# Study Guide: Fitting a Minibinder to a FabA-like Domain

The target is a FabA-like domain-containing protein from Methylomagnum ishizawai; FabA itself is a dehydratase of bacterial fatty acid synthesis. The binder is an 89-residue minibinder.

Target sequence: MEFTIPQQHPALAGHFPGRPIVPGVVVLDEVLALLARIEPARRVSGIVSAKFTGILAPGEACRVEFEPRADGGVRFICVAAGRPIASGLLALLPP

Starting binder sequence: SRLLEIFLDDLKRYPEMSPAEYINYLKQWVIFYARRMGVERVSASAEGDTLVLTLNGREERFPVGEAGSPEALENAERFIRAVEEEVRR

This is the structural model for those sequences.
Amino acid sequence: MEFTIPQQHPALAGHFPGRPIVPGVVVLDEVLALLARIEPARRVSGIVSAKFTGILAPGEACRVEFEPRADGGVRFICVAAGRPIASGLLALLPP
Amino acid sequence: SRLLEIFLDDLKRYPEMSPAEYINYLKQWVIFYARRMGVERVSASAEGDTLVLTLNGREERFPVGEAGSPEALENAERFIRAVEEEVRR
């Protein structure tokens, strides 16, 4: 699964003149949206953890991989151009 | 709060921010969190270095301070608690 944030995205205003950086909240929002398309019958009940390890630029494709966990949660990993961007663990409600 | 920890981790990735840049960034996190928690009507705006949050018609005002300062962290936490309290109403 992939997402790309356009340069005109409202969340990019003021972040930062001449050096636009996709905020971590936008990455999380896209991750949740992608998960909802894959698992529409399950609801995310919380974000157990997240780490932001890299900078995502507007227009850059961000690949998201989801790994199911035995406890019913889902791990996510975001990579752009071979660079780790973010990773974390989501809690999901039982179906 | 777990979201506060995630917010602080994200904040470390950015170059030094002006107060205006930080308050706009905090605004985005607040709106994301409020919507995630199910608040129907949320808006946020800046008046100088004060974040003005409206949750279902209720106004909360928080001085933001410098990014990463103890004051900014305390006020971000108060903000998250204000969202949680509104959800419980």
């Amino acid at each position: 699964m992939e997402f790309t944030i356009p340069q005109q995205h409202p969340a990019l205003a003021g972040h930062f003149p001449g050096r636009p950086i996709v905020p971590g909240v936008v990455v999380l929002d896209e991750v949740l949206a992608l998960l909802a398309r894959i698992e529409p019958a399950r609801r995310v009940s919380g974000i157990v953890s997240a780490k932001f390890t890299g900078i995502l630029a507007p227009g850059e494709a961000c690949r998201v991989e989801f790994e199911p966990r035995a406890d019913g949660g889902v791990r996510f990993i975001c990579v752009a151009a071979g660079r780790p961007i973010a990773s974390g663990l989501l809690a999901l409600l039982p179906p | 709060s777990r979201l506060l920890e995630i917010f602080l981790d994200d904040l470390k990735r950015y170059p030094e921010m002006s107060p205006a840049e930080y308050i706009n960034y905090l605004k985005q996190w607040v709106i994301f969190y409020a919507r995630r928690m199910g608040v129907e009507r949320v808006s946020a705006s800046a008046e100088g270095d004060t974040l003005v949050l409206t949750l279902n018609g209720r106004e909360e005002r928080f001085p933001v301070g410098e990014a990463g300062s103890p004051e900014a962290l305390e006020n971000a936490e108060r903000f998250i608690r204000a969202v949680e309290e509104e959800v419980r109403r």

The site on the target combines three kinds of surface. Helical residues such as V25, L28, D29 and L32 sit beside strand residues I47, A50, K51 and F52, with loops around H15, F16, P23 and G54 at the edges. Much of it is greasy, but exposed backbone and a few charges also offer polar contacts. The binder residues discussed here lie mostly in its first two helices and the loop between them.

Structures and outcomes alike are computed by a prediction model, and no experiment has confirmed any of them. Each variant is compared with the parent, meaning the best design so far. The starting design is the first parent, and the model has no confident placement for it on the target.

## Variant 1: R13->W

Q: Position 13 is at the end of binder helix 1. What happens when its arginine becomes tryptophan?

A: The edit is predicted to be strongly beneficial, and W13 joins the parent. R13 has no reliable placement to compare. W13 lies against target F52, T53, G54 and I55, and its side chain hydrogen-bonds to the backbone of F52. A likely reason is that a large aromatic ring suits this partly greasy patch better than a charged, flexible chain.

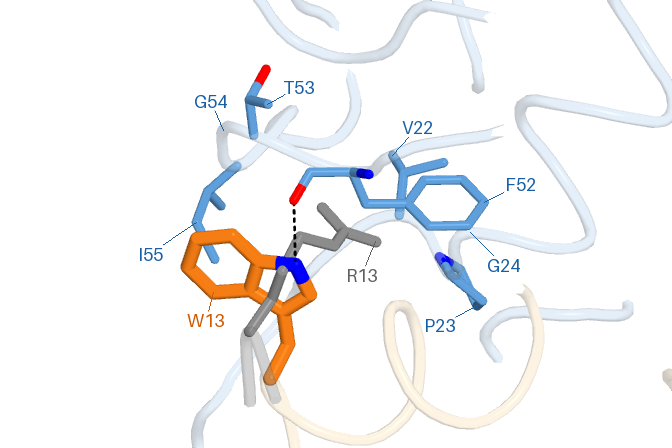
Close-up of R13->W, old side chain gray and new one orange, with target residues including F52, T53, G54 and I55 in blue. Only one of the repeated predictions is pictured each time, with dashes for its possible hydrogen bonds; only those that persist from model to model count as bonds in the text.

## Variant 2: D9->Q

Q: D9 sits in the middle of binder helix 1. Can glutamine, polar but uncharged, take its place?

A: The variant is predicted to bind worse, so the parent keeps D9. The aspartate side chain hydrogen-bonds to the backbone of target F52; Q9 rests on target K51 instead. Hydrogen bonds from binder K12 and Y25 to the target backbone also disappear. Glutamine is longer and has no charge, which may be why it does not stand in for aspartate.

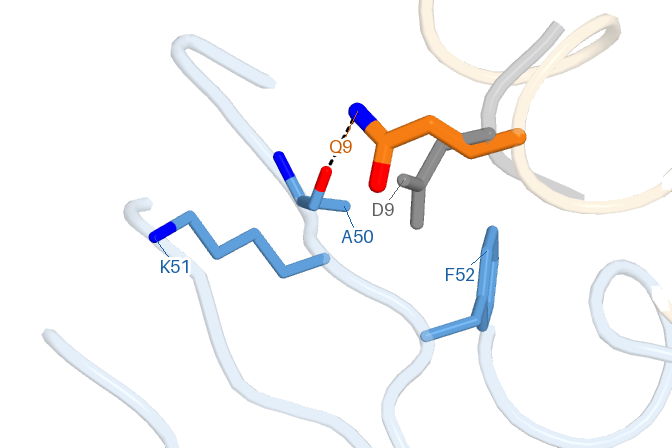
Close-up of D9->Q with target residues A50, K51 and F52.

## Variant 3: D9->H and Y14->H

Q: Two histidines go in together, one in helix 1 and one in the loop just after it. How does the pair fare?

A: It comes out far behind in the prediction, and the parent is unchanged. In the parent, D9 hydrogen-bonds to the backbone of target F52 and Y14 lies against target F16. With both edits, the model cannot place either histidine reliably. The pair cannot show which change costs more, though D9 has already fared poorly as glutamine.

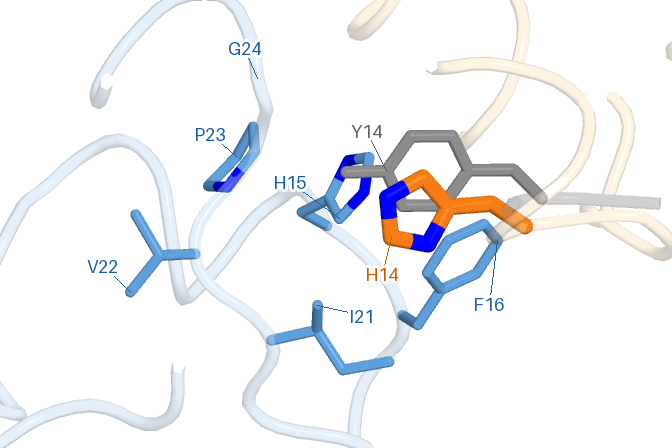
Close-up of Y14->H with target residues including H15, F16, I21 and P23.

## Variant 4: R2->S and R36->T

Q: Two arginines, one near the start of helix 1 and one in helix 2, become small polar residues. What follows?

A: Together they are predicted to strengthen binding, and both are carried forward. On paper this is surprising: R36 gives up a salt bridge and a backbone hydrogen bond at target D29, and T36 keeps only its contact with target L32. S2 merely grazes target I47 and V48, where R2 leaned on V48. Binder Q28 gains a hydrogen bond to the backbone of target A11, but Y25 loses several contacts. The contacts do not clearly explain the gain, and neither edit can claim it alone.

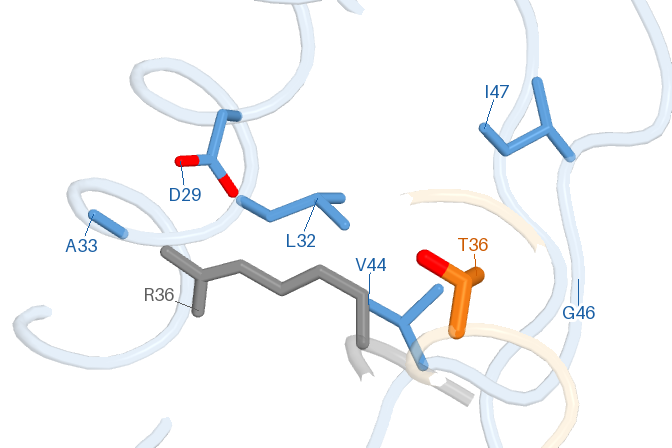
Close-up of R36->T with target residues including D29, L32, G46 and I47.

## Variant 5: I6->Y and A67->R

Q: Helix 1 receives a tyrosine at position 6, while a distant loop receives an arginine at 67. Does the parent improve?

A: No, the pair is predicted to weaken binding and is not kept. I6 nestles among target I47, S49, A50 and F52. Y6 still meets most of that strand and adds hydrogen bonds to the backbone of V48 and S49, but its contact with F52 goes. Position 67 has no lasting target contact either way. More hydrogen bonds do not guarantee a better prediction.

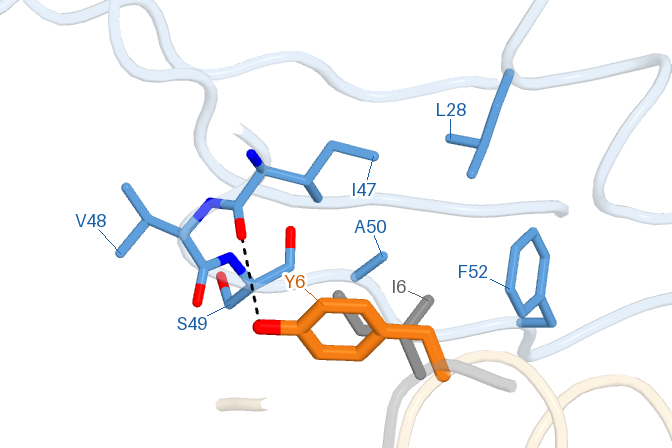
Close-up of I6->Y with target residues including I47, V48, S49, A50 and F52.

## Variant 6: S2->T and D9->E

Q: Both edits in helix 1 are conservative, each adding one carbon. Are they harmless?

A: They are predicted to be harmful together, and the parent stays as it was. T2 makes a fuller contact with target V48 than S2 does. E9, however, loses the hydrogen bond to the backbone of target F52 and only brushes A50 and F52, while binder K12 loses its own bond there. Glutamate keeps the negative charge, so charge alone is probably not enough at position 9.

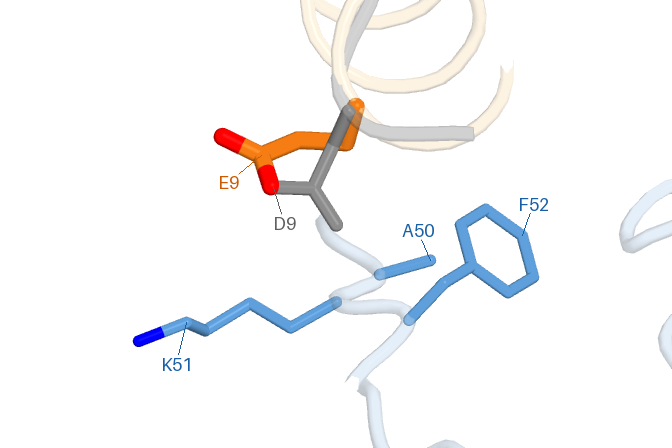
Close-up of D9->E with target residues A50, K51 and F52.

## Variant 7: I6->Y and Q28->P

Q: Tyrosine returns at position 6, now with proline inside helix 2. What does the model say?

A: The pair is predicted to be highly deleterious, so neither edit is kept. Y6 again reaches the backbone of target I47, V48 and S49. Q28 loses its hydrogen bond to the backbone of target A11, and P28 touches target V25 instead. Proline tends to disrupt helices and has no polar side chain, a plausible part of the cost, though the pair does not isolate it.

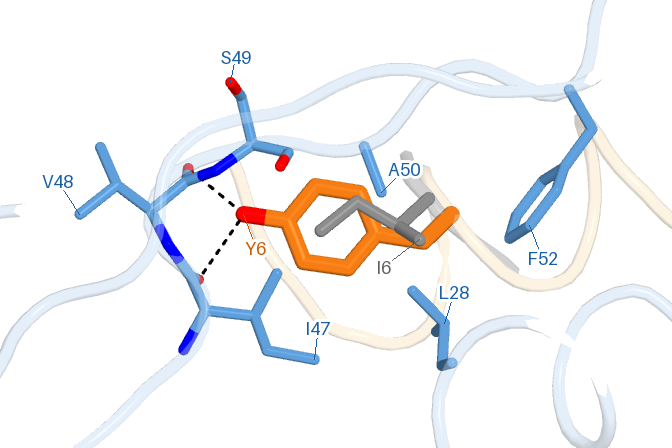
Close-up of I6->Y with target residues including L28, I47, V48, S49 and A50.

## Variant 8: A67->R

Q: What does the loop edit at position 67 do by itself?

A: It is predicted to be neutral, and the parent is kept. Neither A67 nor R67 has a lasting target contact, which fits the result. Elsewhere, binder Y25 gains contacts with target H15 and P23 while Q28 loses its hydrogen bond at A11. With this edit neutral alone, I6->Y looks the likelier source of the loss in variant 5.

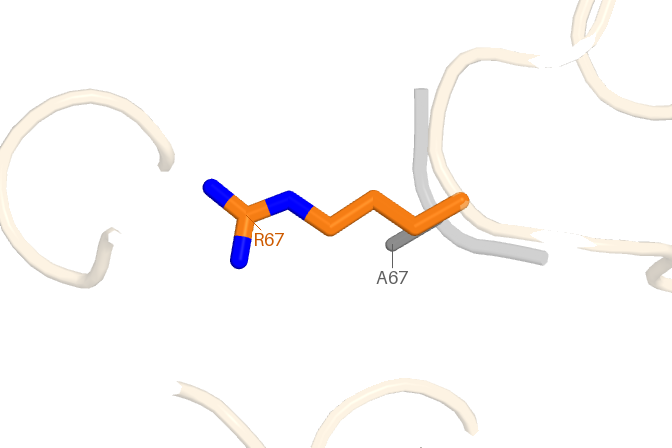
Close-up of A67->R, with the old binder laid onto the new pose and no target residue close enough to be drawn.

## Variant 9: D10->E

Q: D10 neighbors D9 in helix 1. Can it tolerate a slightly longer acid?

A: The variant comes out far behind in the prediction, and D10 stays. Yet E10 keeps both of D10's contacts: a hydrogen bond to the backbone of target G24 and packing against target F52. Binder K12 loses its hydrogen bond to the F52 backbone, but the contacts only partly account for so large a drop. The extra length may be poorly tolerated here.

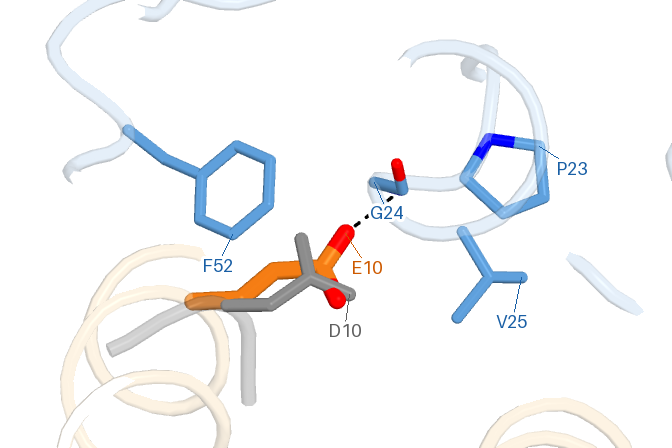
Close-up of D10->E with target residues P23, G24, V25 and F52.

## Variant 10: I6->T and D9->I

Q: Helix 1 swaps a greasy residue for a polar one at 6 and does the reverse at 9. Does the exchange work?

A: It is predicted to bind much worse, and the parent is unchanged. I6 loses its greasy contacts with target I47, S49, A50 and F52, and D9 loses its hydrogen bond to the F52 backbone. Neither new side chain is placed reliably. An isoleucine side chain cannot form that hydrogen bond, a likely contributor, but the two effects remain mixed.

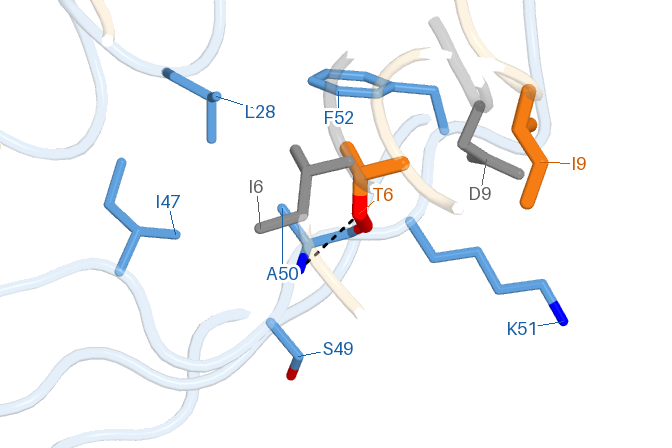
Close-up of I6->T and D9->I with target residues including I47, A50, K51 and F52.

## Variant 11: Y14->V

Q: Does the loop position after helix 1 need an aromatic ring, or will a small greasy residue do?

A: Valine is predicted to be deleterious, so Y14 remains. Y14 touches target F16 and I21 and hydrogen-bonds to the backbone of target G24. V14 still meets F16, and P23 too, but has no polar group for that bond. This probably matters, although binder K12 and W29 also lose contacts with target F52.

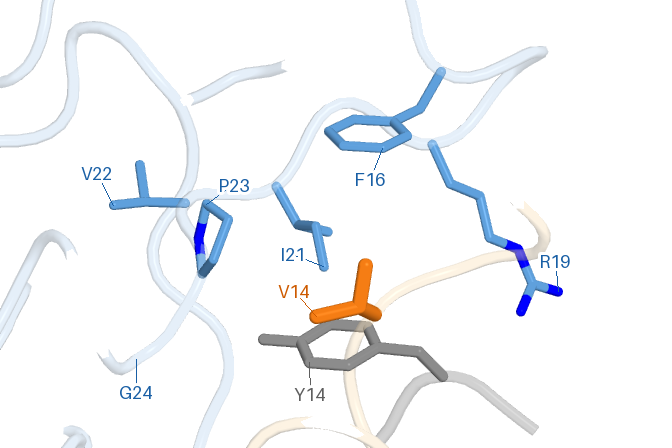
Close-up of Y14->V with target residues including F16, I21, P23 and G24.

## Variant 12: M17->S and W29->F

Q: A loop methionine becomes serine, and a helix 2 tryptophan becomes the smaller phenylalanine. What is the result?

A: The variant is predicted to be much worse, and neither edit is kept. M17 rests on target F16, which S17 hardly reaches. W29 spans target V25, L28 and F52, whereas F29 keeps only V25. Both edits shed greasy surface, a reasonable explanation for the loss, but their shares cannot be separated.

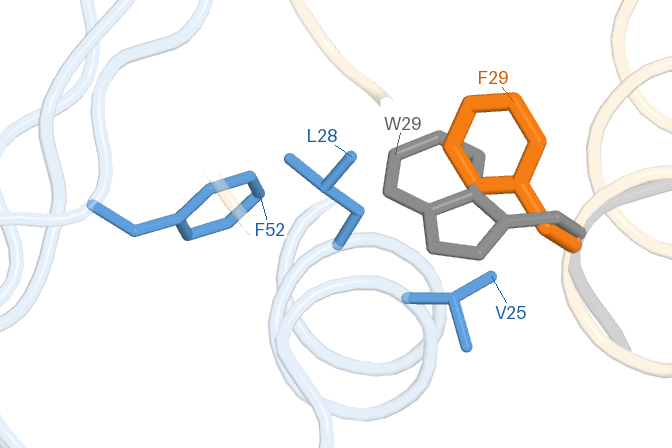
Close-up of W29->F with target residues V25, L28 and F52.

## Variant 13: D9->F and F32->Y

Q: Helix 1 gains a phenylalanine at 9, and helix 2 trades F32 for tyrosine. Is the swap tolerated?

A: It is predicted to be severely harmful, leaving the parent as it was. F32 sits among target V25, L28, D29, L32 and I47, while D9 hydrogen-bonds to the F52 backbone. Neither replacement has a dependable position. Phenylalanine cannot replace aspartate's polar contact; whether the extra hydroxyl at 32 also hurts is left open.

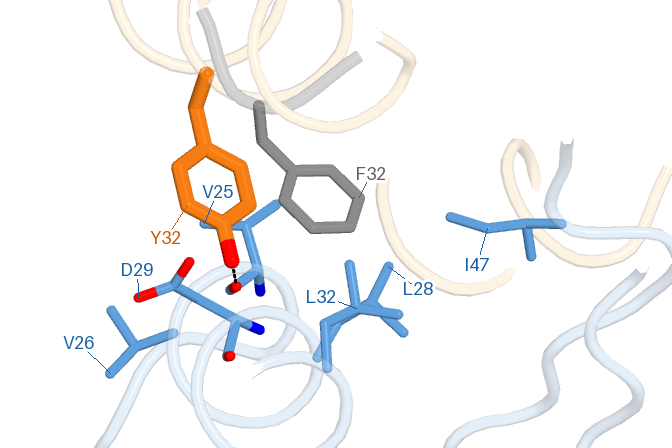
Close-up of F32->Y with target residues including V25, L28, D29, L32 and I47.

## Variant 14: L3->F and I6->Y

Q: Tyrosine at position 6 is now paired with phenylalanine at position 3 of helix 1. How does this combination do?

A: It is predicted to bind better, and both edits enter the parent. Y6 stays against target I47 and A50 but gives up S49 and F52. Position 3 has no lasting target contact before or after. Binder Y25 gains target H15, and T36 gains target G46. Since I6->Y loses in two other pairings, its value seems to depend on context; L3->F is untested alone, and the contacts leave the gain largely unexplained.

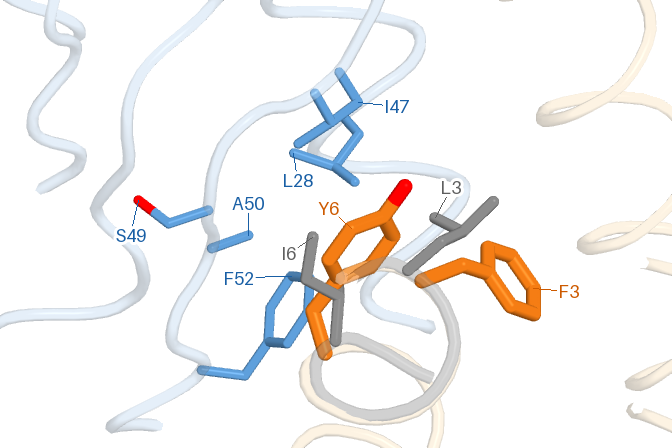
Close-up of I6->Y and L3->F with target residues including I47, S49, A50 and F52.

## Variant 15: D10->F and K12->H

Q: Two charged residues of helix 1 become aromatic. Can rings replace them?

A: The pair is predicted to be greatly detrimental, so D10 and K12 stay. D10 hydrogen-bonds to the backbone of target G24 and touches F52; K12 hydrogen-bonds to the F52 backbone. Neither new ring is placed with confidence. Phenylalanine's side chain cannot supply D10's hydrogen bond, but the share due to K12 is unknown.

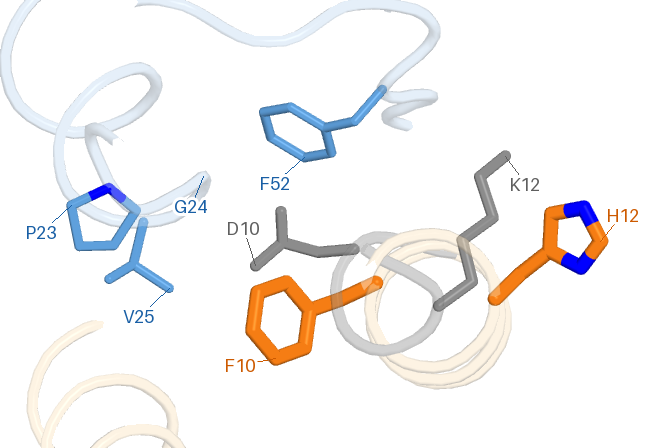
Close-up of D10->F and K12->H with target residues P23, G24, V25 and F52.

## Variant 16: W13->T

Q: What if the tryptophan at the end of helix 1 becomes a small threonine?

A: The variant falls far behind in the prediction, and W13 stays. T13 only skims target F52 and I55, losing the hydrogen bond to the F52 backbone and the contacts with T53 and G54. Binder Y6 picks up new contacts along the target strand, but they do not compensate. Threonine is probably too small to cover this patch.

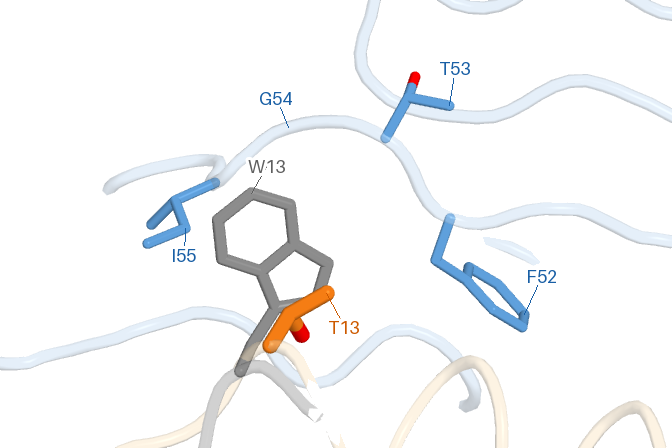
Close-up of W13->T with target residues F52, T53, G54 and I55.

## Variant 17: D9->I and F32->V

Q: Isoleucine goes in at 9, and F32 in helix 2 shrinks to valine. Does the interface hold?

A: The model predicts much weaker binding, and the parent is retained. D9's hydrogen bond to the F52 backbone and F32's contacts with target V25, L28, D29, L32 and I47 all lose their reliable placement. Valine offers less greasy surface than phenylalanine, which may add to the cost of losing D9.

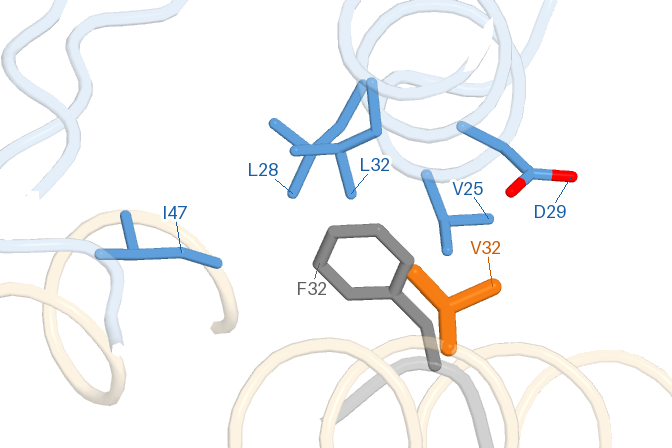
Close-up of F32->V with target residues V25, L28, D29, L32 and I47.

## Variant 18: E21->Y and A67->R

Q: Near the start of helix 2, glutamate becomes tyrosine, and the arginine at 67 returns. What changes?

A: The pair is predicted to be beneficial, and both edits are carried forward. E21 touches target F16; Y21 instead lies against target H15 and hydrogen-bonds to the backbone of target A11. Position 67 still has no lasting contact. Because A67->R is neutral alone in an earlier parent, E21->Y is the likelier source of the gain, perhaps through its aromatic ring beside H15.

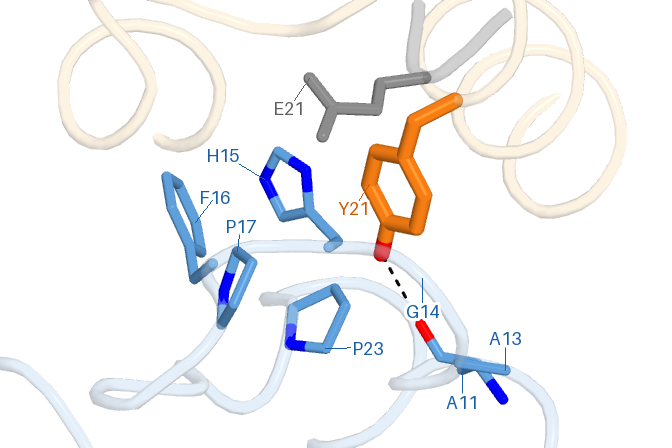
Close-up of E21->Y with target residues including A11, H15, F16 and P23.

## Variant 19: D9->M

Q: Would a flexible, greasy methionine serve at position 9?

A: It is predicted to be profoundly harmful, and D9 stays. D9 rests against target K51 and hydrogen-bonds to the F52 backbone, whereas M9 has no dependable placement. Methionine lacks both the negative charge and the polar group suited to these contacts.

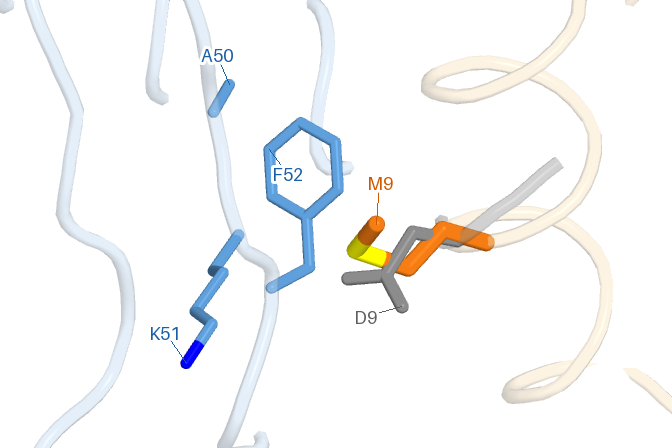
Close-up of D9->M with target residues A50, K51 and F52.

## The best design and its lessons

The best design overall is variant 18, predicted to bind far better than the start. It carries R2->S, L3->F, I6->Y, R13->W, E21->Y, R36->T and A67->R.

Final binder sequence: SSFLEYFLDDLKWYPEMSPAYYINYLKQWVIFYARTMGVERVSASAEGDTLVLTLNGREERFPVGERGSPEALENAERFIRAVEEEVRR

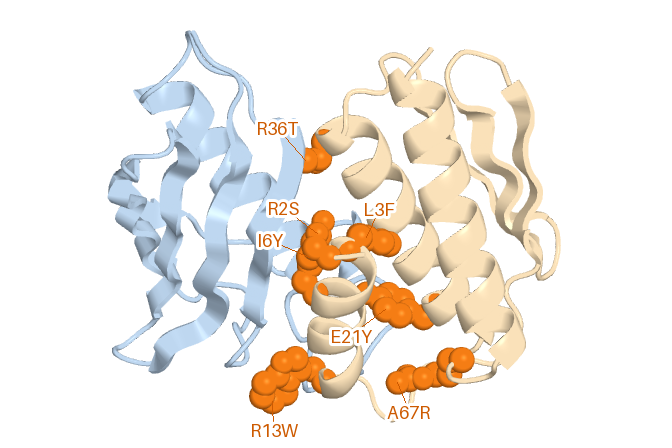
The whole final complex, target pale blue and binder pale orange, with side chains that differ from the start shown as orange spheres.

What does this target want from a binder? The predictions favor a polar and aromatic helix 1 set against target F52 and its neighbors. Position 9 wants aspartate: every replacement loses, and glutamine and methionine do so alone. Position 10 also favors aspartate, since even glutamate is costly. K12 hydrogen-bonds to the F52 backbone, but is tested only alongside D10. Position 13 wants a broad aromatic, with tryptophan far ahead of arginine and threonine.

In the loop, tyrosine is favored at 14, where it can combine ring contacts with polar ones. In helix 2, Y21 appears useful near target A11 and H15, while large aromatics at 29 and 32 cover the greasy surface around V25, L28 and I47. The evidence at 29 and 32 comes only from paired edits, as does the warning against proline at 28. Tyrosine at 6 is favored only in the company of F3.

The predictions advise against greasy residues at 9, shrinking W13, and assuming that a similar side chain is a safe one. They also caution against counting contacts: losing the R36 salt bridge accompanies a gain, while D10->E keeps its contacts and still falls far behind.